# Reading a bactofilin interface, one side chain at a time

Let's begin with a phenylalanine near the end of our target, a bactofilin family protein from Endozoicomonas. In the starting model, its ring lay against both a strand and a helix of an 88-residue minibinder.

Here is the target: MFSHNKDTDKNSSNGATTLISAETTINGDISFSGSVHIEGNVQGNITSDNGQLTIIKTANIEGDIHAQNMTIYGTVNGNVYAEEYLELISGAVINGKVFYNVIEVAKGAQVNGTIEYRSSSEINKNVKSADNIEHLDSNVKEVTFRAGH

And here is the starting binder: NDDDDGGDDEYEIKVILTRDKARGSYDLRIIAEINGRFMDRKVNIKDVSGLRRRLKRLFPRLSNREFNLLADIVIKGARMLIEAFKAQ

Predicted complex (target, then binder):
């Protein structure tokens, strides 16, 4: 049973999904809101202010992608900026840097670059993200539990 | 053989608690790698009461065995850190 989400806030894109089919190649940037599924090839950047981006297994993206929620099955050659949620599915390949707030990386997904936590405001405010090195202070405590290797 | 002994699992789970004095609560961040799956989640809590139920919603794709492993560790870690804050 999937967890029951409260109805999301109504947005103009709810219920409509743009599909870019596997035989399509786009040369140029894509800007969208709502839900986009890409099965084809994109040579350019993909940007959304409030949207869900799905990169299907057949898709190959040459450029940077920036969206609120992303699920990636295919290949991205560039940087990934996920403002709220990123899921990398088995077989996904990212060749570049990944900036995320909440992430899940399935076994068998590959990131050939760096994977870096950022707050949503840091991702949204400046596409050129800065490293966020957290300093320990008296209000932060942590513990690590490890088994295996 | 039993899949429920933690000895066969490979995991690294980091529990980070940031005290929010103004709210009287904590921001709990969980960075987990379990058997090759990497996850980074966060939730605001006042204590560990009801935390297991909230963790179930945060980690819906874990198997029951993996979830029980993660939940036991996170609750233990969060309790330890909260007690450490209260000891000061």
């Amino acid at each position: 049973m999937f967890s029951h989400n409260k109805d999301t806030d109504k947005n103009s894109s709810n219920g409509a999904t743009t599909l870019i089919s596997a035989e399509t190649t786009i040369n140029g940037d894509i800007s969208f809101s709502g839900s986009v599924h890409i099965e084809g090839n994109v040579q350019g950047n993909i940007t959304s202010d409030n949207g869900q981006l799905t990169i299907i297994k057949t898709a190959n993206i040459e450029g940077d992608i920036h969206a609120q929620n992303m699920t990636i099955y295919g290949t991205v050659n560039g940087n990934v900026y996920a403002e709220e949620y990123l899921e990398l599915i088995s077989g996904a390949v990212i060749n570049g840097k990944v900036f995320y707030n909440v992430i899940e990386v399935a076994k068998g997904a590959q990131v050939n670059g760096t994977i870096e936590y950022r707050s949503s405001s840091e991702i949204n405010k400046n596409v050129k993200s800065a490293d966020n090195i957290e300093h320990l202070d008296s209000n932060v405590k942590e513990v690590t539990f490890r088994a295996g290797h | 053989n039993d899949d429920d002994d933690g000895g066969d699992d490979e995991y690294e789970i980091k529990v980070i608690l940031t005290r929010d004095k103004a709210r009287g609560s904590y921001d709990l961040r969980i960075i987990a790698e379990i058997n090759g799956r990497f996850m980074d989640r966060k939730v605001n809590i006042k204590d560990v009461s009801g935390l297991r139920r909230r963790l179930k919603r945060l980690f819906p794709r874990l198997s029951n065995r993996e979830f029980n492993l993660l939940a036991d560790i996170v609750i233990k870690g969060a309790r330890m850190l909260i007690e450490a804050f209260k000891a000061q």

Every structure here was computed rather than measured, so take each effect on binding as a prediction drawn from those models.

That ring belonged to the target's Phe145. The binder's first strand paired with the target from Asn139 to Ala147, with its second helix alongside, while its third strand met the target from Tyr100 to Val105. Each design made one replacement in the binder and was compared with the baseline, meaning whichever design led at the time.

## 1. Lysine 42 to arginine

Consider lysine 42 to arginine, which was predicted to improve binding. On the third strand, lysine had hydrogen-bonded to the target's Asn101. Arginine kept that link, added a bond to the same residue's backbone, and rested against it and the target's Tyr117. Its broad, flat tip probably suited a spot offering both hydrogen-bond acceptors and an aromatic ring. This became the baseline.

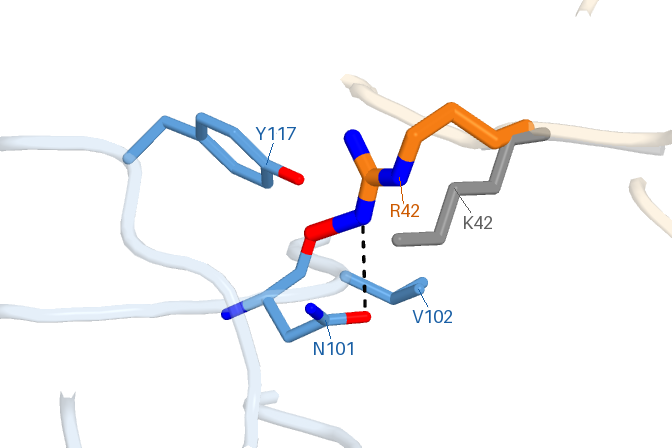
Lysine 42 to arginine near Asn101, Val102 and Tyr117, with the old side chain gray, the new one orange and target residues blue. Only one of the repeated predictions is pictured each time, with dashes for its possible hydrogen bonds; the discussion ignores those that don't recur across predictions.

## 2. Threonine 18 to glutamate

As for threonine 18 to glutamate, the binder ended up binding far worse in the prediction. Both side chains leaned on the target's Val140 from the first strand, so the contacts alone didn't explain it. Perhaps a flexible, charged residue served this greasy spot less well than threonine, whose branched shape favors strands. Threonine stayed.

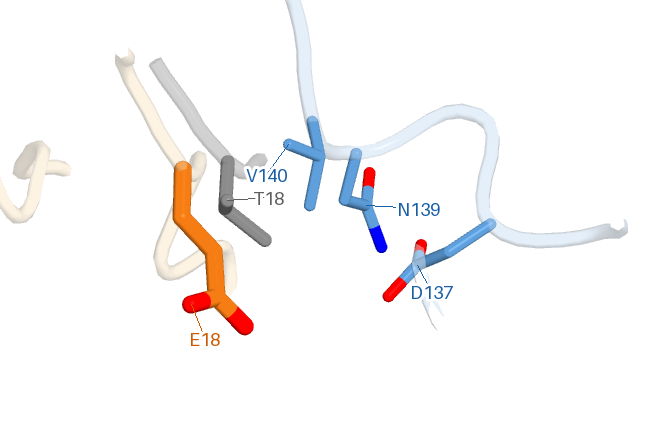
Threonine 18 to glutamate beside the target's Asp137, Asn139 and Val140.

## 3. Isoleucine 13 to valine

For isoleucine 13 to valine, predicted binding was higher. This first-strand position hydrogen-bonded to the target's Phe145, backbone to backbone, both before and after. Valine keeps the branching and drops a methyl group, so it may have fitted more comfortably, though the contacts revealed no reason. It joined Arg42 in the baseline.

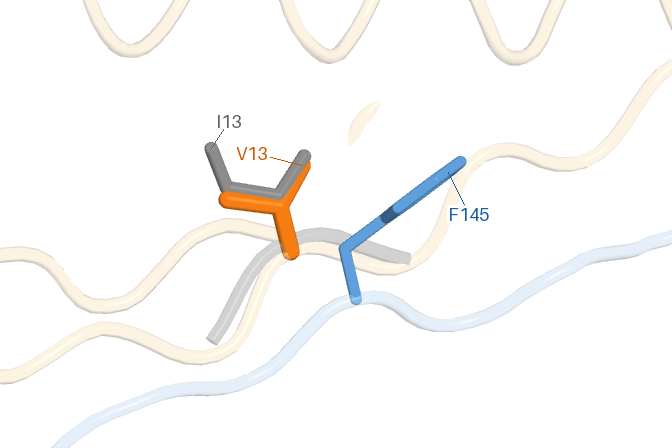
Isoleucine 13 to valine next to the target's Phe145.

## 4. Leucine 17 to phenylalanine

Now take leucine 17 to phenylalanine, which sharply weakened modelled binding. The backbone hydrogen bond from the first strand to the target's Lys141 survived, and the ring found no new partner on the target. My guess is that the extra bulk crowded its surroundings, but the contacts couldn't confirm that. We kept leucine.

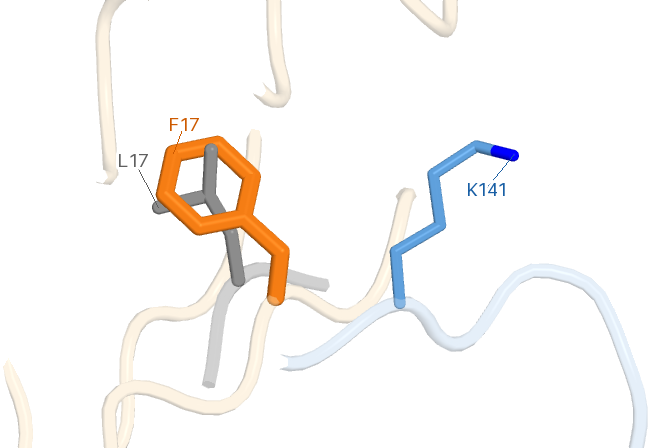
Leucine 17 to phenylalanine by the target's Lys141.

## 5. Arginine 41 to asparagine

With arginine 41 to asparagine, the binder was expected to bind better. From the third strand, arginine had touched the target's Val102, bonded to the backbone of Ile103 and formed a salt bridge with Glu104. Asparagine retained only the Val102 contact, so the gain had no obvious source. Possibly holding a long, charged side chain there cost more than its bonds repaid. Asn41 was carried forward with Val13 and Arg42.

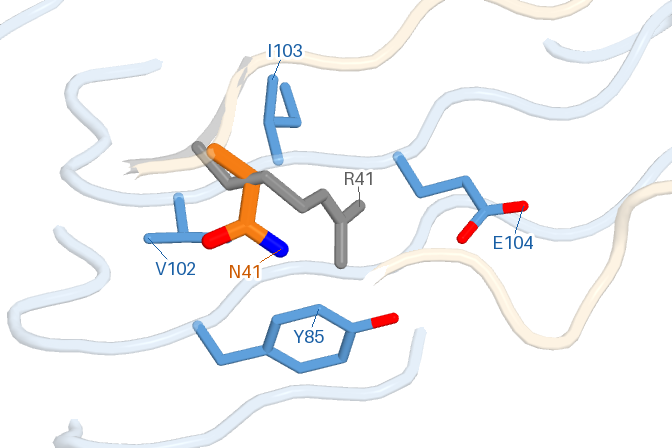
Arginine 41 to asparagine among the target's Tyr85, Val102, Ile103 and Glu104.

## 6. Lysine 14 to arginine

For lysine 14 to arginine, computed binding held steady. In the baseline, this first-strand lysine formed a salt bridge with the target's Glu142, and arginine did the same. Either positive group apparently served, and the baseline kept lysine.

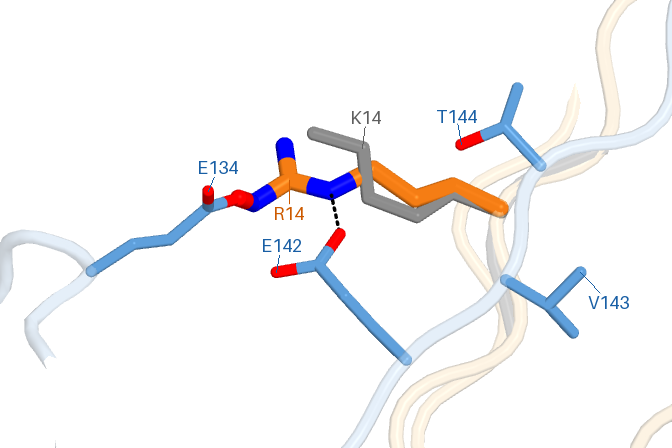
Lysine 14 to arginine near the target's Glu134, Glu142, Val143 and Thr144.

## 7. Phenylalanine 85 to isoleucine

Consider phenylalanine 85 to isoleucine, which left predicted binding about where it was. From the second helix, the ring had covered the target's Asn139, Val140 and Lys141, whereas isoleucine reached only Lys141. That wider coverage seemed to add little. With no clear gain, phenylalanine remained.

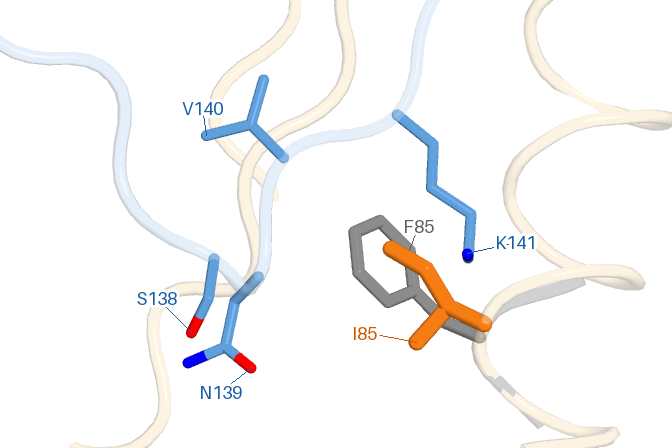
Phenylalanine 85 to isoleucine facing the target's Ser138, Asn139, Val140 and Lys141.

## 8. Phenylalanine 38 to tryptophan

As for phenylalanine 38 to tryptophan, the modelled binder came out much weaker. On the third strand, phenylalanine had nestled against the target's Ile103 and Val105, with a backbone hydrogen bond to Val105. Tryptophan preserved all this and also reached the target's Tyr100, but the binder's Arg29 lost touch with the target's Tyr117. I suspect the larger ring overfilled a hydrophobic patch that phenylalanine already fitted. It was not adopted.

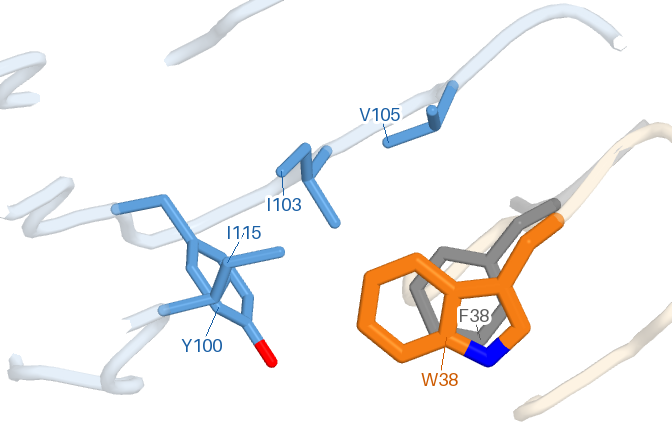
Phenylalanine 38 to tryptophan against the target's Tyr100, Ile103, Val105 and Ile115.

## 9. Arginine 61 to proline

For arginine 61 to proline, predicted binding was far lower. Reaching from a loop, arginine had formed a salt bridge with the target's Glu87 and lain against Glu104. Proline merely grazed Glu104, and the binder's Lys14 and Arg37 lost their salt bridges to the target's Glu142 and Glu104. Proline offers acidic residues no hydrogen-bond donor and constrains the backbone, and either could have mattered. Arginine stayed.

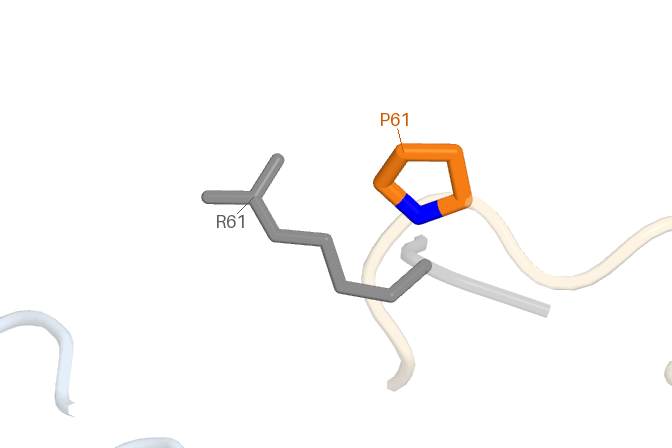
Arginine 61 to proline, with the old binder laid onto the new pose and no target residue near enough to draw.

## 10. Glutamate 10 to lysine

Next came glutamate 10 to lysine, which made little difference to expected binding. At the beginning of the first strand, glutamate had touched the target's Gly148 and His149, while lysine touched only Gly148. Tolerating a reversed charge suggested that this edge of the interface was undemanding. The baseline was unchanged.

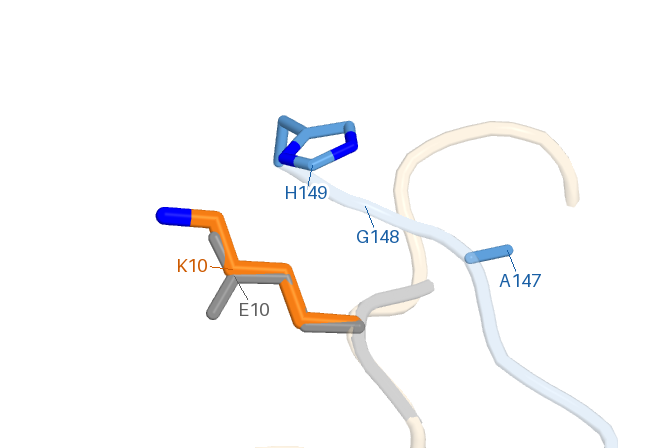
Glutamate 10 to lysine by the target's Ala147, Gly148 and His149.

## 11. Arginine 19 to alanine

With arginine 19 to alanine, the binder fared far worse in the prediction, and the model could not place it reliably. At the first strand's other end, arginine had held the target's Asn139 through backbone pairing, a further hydrogen bond and close packing. Alanine's stub may have left that end unsecured, although so uncertain a structure couldn't show which contacts remained. We kept arginine.

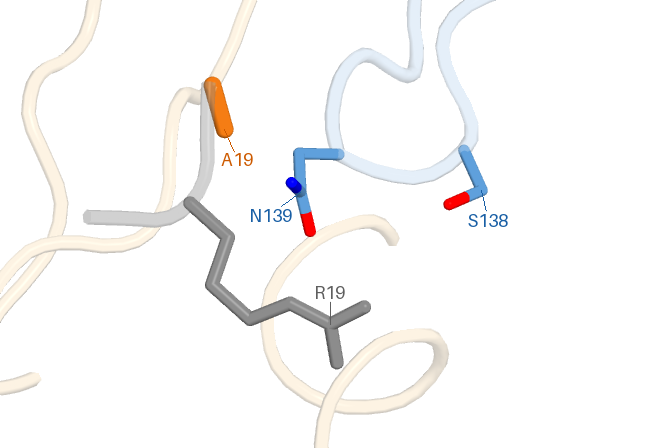
Arginine 19 to alanine near the target's Ser138 and Asn139, with the variant laid onto the earlier design's pose.

## 12. Lysine 76 to serine

For lysine 76 to serine, modelled binding fell steeply. From the second helix, lysine had lain against the target's Phe145. Serine made no lasting contact with the target, and the salt bridge from the binder's Lys14 to the target's Glu142 vanished too. Lysine's long hydrocarbon stem probably covered the ring in a way serine could not, so lysine was retained.

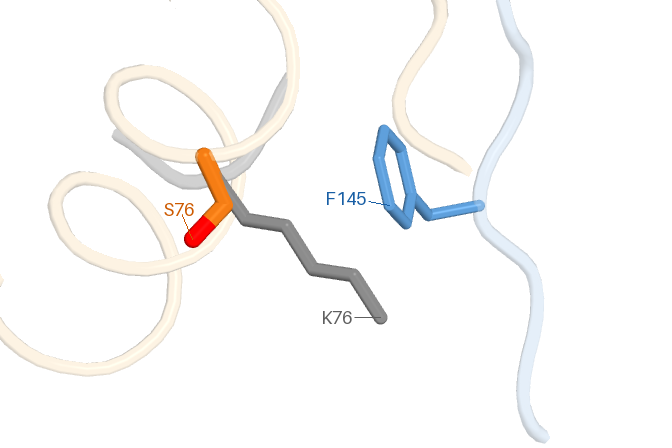
Lysine 76 to serine opposite the target's Phe145.

## 13. Arginine 61 to asparagine

Consider arginine 61 to asparagine, which was predicted to leave binding roughly alone. The loop gave up its salt bridge to the target's Glu87, but asparagine hydrogen-bonded to both Glu87 and Glu104 and still rested on the latter. A neutral donor, it seemed, could stand in for a positive charge. The baseline kept arginine.

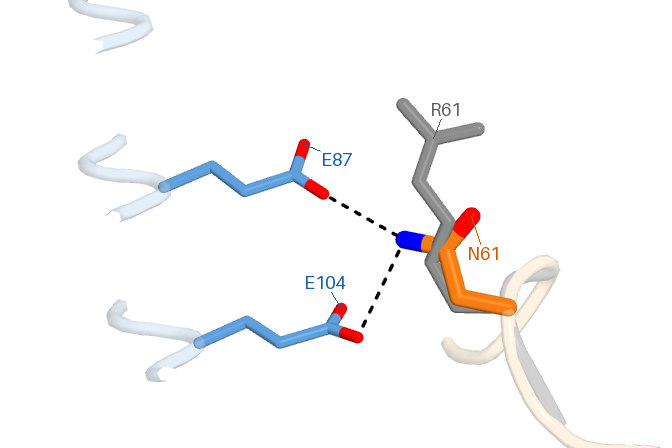
Arginine 61 to asparagine with the target's Glu87 and Glu104.

## 14. Arginine 61 to glutamate

As for arginine 61 to glutamate, the binder ended up with far weaker computed binding. Where arginine had engaged the target's Glu87 and Glu104, glutamate held nothing consistently. The binder's Lys14, Arg29 and Arg37 also lost contacts. Like proline, glutamate's side chain lacks a donor, and its negative charge probably repelled those target acids. It was set aside.

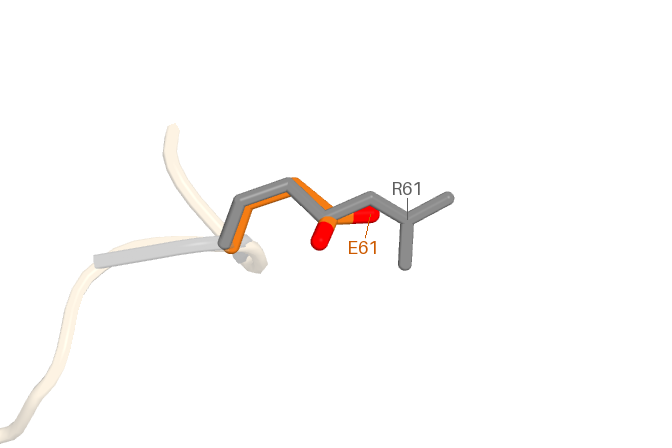
Arginine 61 to glutamate, with the old binder overlaid on the new pose and no target residue close enough to show.

## 15. Leucine 17 to alanine

For leucine 17 to alanine, predicted binding was about the same. The backbone hydrogen bond to the target's Lys141 persisted, just as it had with phenylalanine. Together, these designs suggested that the position contributed mainly through its backbone, tolerating a smaller side chain but not a bulky ring. Leucine remained.

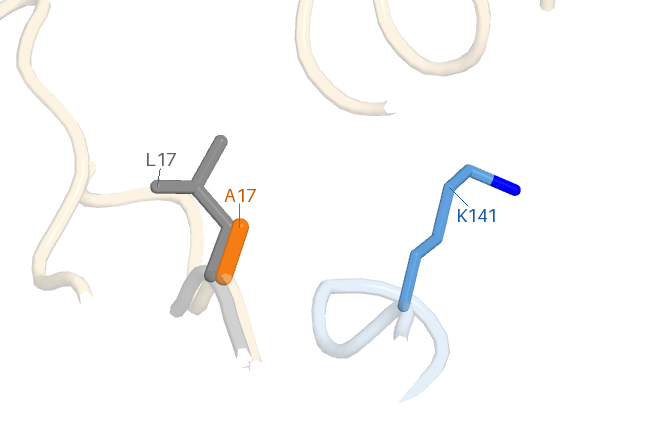
Leucine 17 to alanine beside the target's Lys141.

## 16. Lysine 21 to histidine

Take lysine 21 to histidine, which scarcely moved modelled binding. This loop lysine had only brushed the target's Asn139. Histidine hydrogen-bonded to it, but the binder's Arg19 lost a hydrogen bond to that same residue. The trade plausibly cancelled out, and the baseline stood.

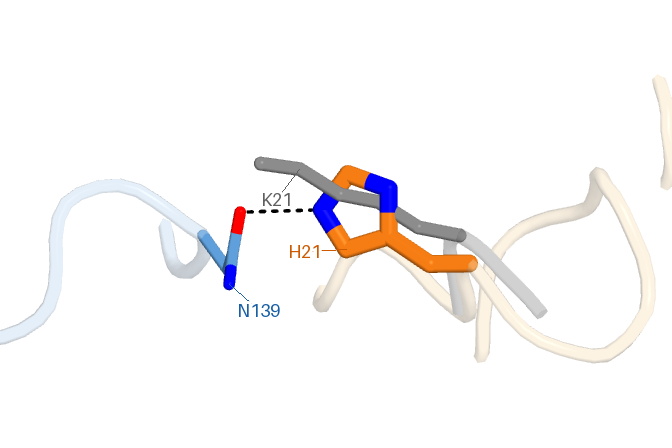
Lysine 21 to histidine near the target's Asn139.

## 17. Aspartate 40 to glutamine

With aspartate 40 to glutamine, the binder was expected to bind far worse. On the third strand, aspartate had hydrogen-bonded to the target's Tyr100, sat against it, and paired with the backbone of Ile103. Glutamine kept the packing and pairing but lost the Tyr100 bond, while the binder's Lys14, Arg37 and Met39 lost contacts as well. A short carboxylate was probably better placed to accept a bond from the tyrosine hydroxyl. Aspartate stayed.

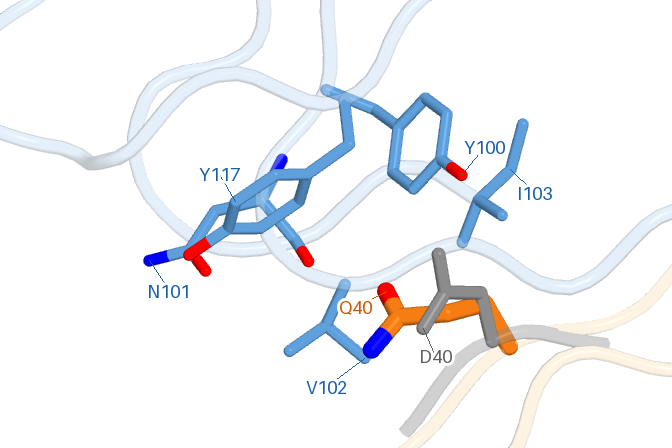
Aspartate 40 to glutamine amid the target's Tyr100, Asn101, Val102, Ile103 and Tyr117.

## 18. Aspartate 40 to proline

For aspartate 40 to proline, computed binding was much lower. The position no longer held the target's Tyr100 or Ile103, and contacts from the binder's Lys14, Arg29 and Arg37 disappeared. Proline lacks both the carboxylate and a backbone amide hydrogen, so it likely disrupted strand pairing on top of losing the tyrosine bond. Again we kept aspartate.

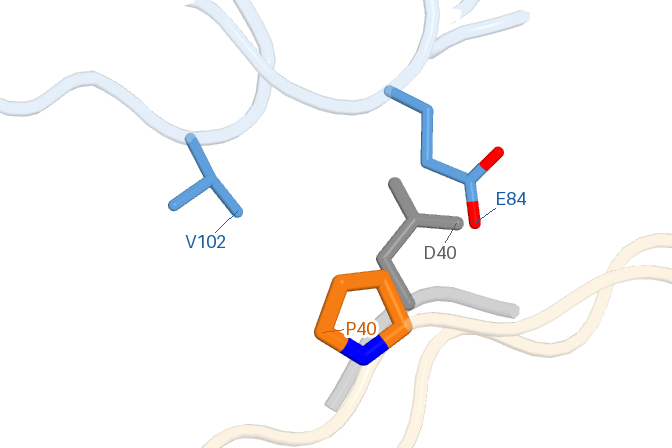
Aspartate 40 to proline near the target's Glu84 and Val102, with the old binder laid onto the new pose.

## 19. Phenylalanine 38 to aspartate

Consider phenylalanine 38 to aspartate, which greatly worsened predicted binding. The binder shifted on the target, this position lost its hold on the target's Ile103 and Val105, and the binder's Lys14, Arg29 and Arg37 lost contacts. A small, charged group was presumably a poor match for that hydrophobic patch. Given the tryptophan result, both size and greasiness appeared to matter, and phenylalanine stayed.

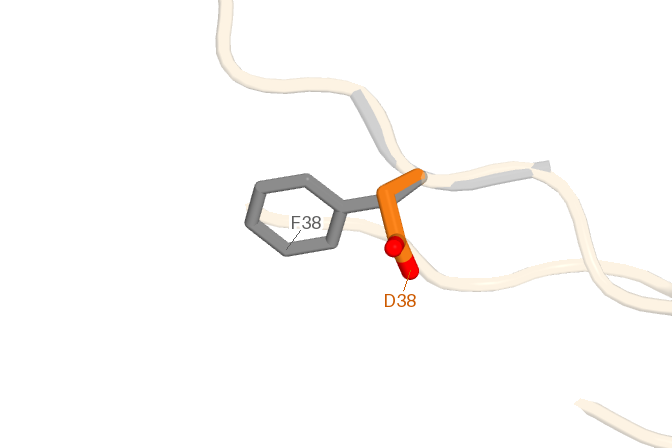
Phenylalanine 38 to aspartate, with the old binder superimposed on the new pose and no target residue within drawing range.

## What this target wants

The best design was the fifth, combining lysine 42 to arginine, isoleucine 13 to valine and arginine 41 to asparagine. It was predicted to bind far better than the start, with a confidently modelled interface.

Here is its sequence: NDDDDGGDDEYEVKVILTRDKARGSYDLRIIAEINGRFMDNRVNIKDVSGLRRRLKRLFPRLSNREFNLLADIVIKGARMLIEAFKAQ

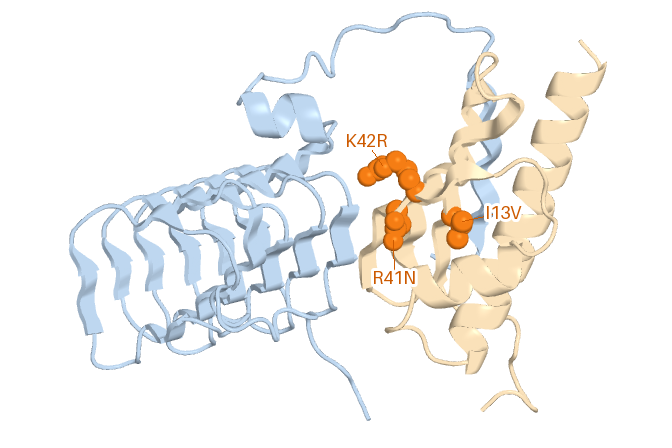
The final complex, with the target pale blue, the binder pale orange and the side chains that differ from the start as orange spheres.

So what did the predictions favor? Along the target's Asn139 to Ala147, they favored backbone pairing through binder positions 11, 13, 15, 17 and 19. Valine at 13, threonine at 18 and arginine at 19 suited that strand, while a long side chain at binder position 76 covered the target's Phe145.

On the third strand, they favored phenylalanine at 38 against the target's Ile103 and Val105, aspartate at 40 for Tyr100, asparagine at 41 by Val102, and arginine at 42 for Asn101 and Tyr117. Binder position 61 needed a hydrogen-bond donor, arginine or asparagine, facing the target's Glu87 and Glu104. Binder positions 10, 14, 21 and 85 tolerated the replacements tried.

They argued against added bulk at binder positions 17 and 38, acids at 18, 38 and 61, proline at 40 and 61, glutamine at 40, and short side chains at 19 and 76. In these models, a side chain's fit seemed to matter more than how much of the target it touched.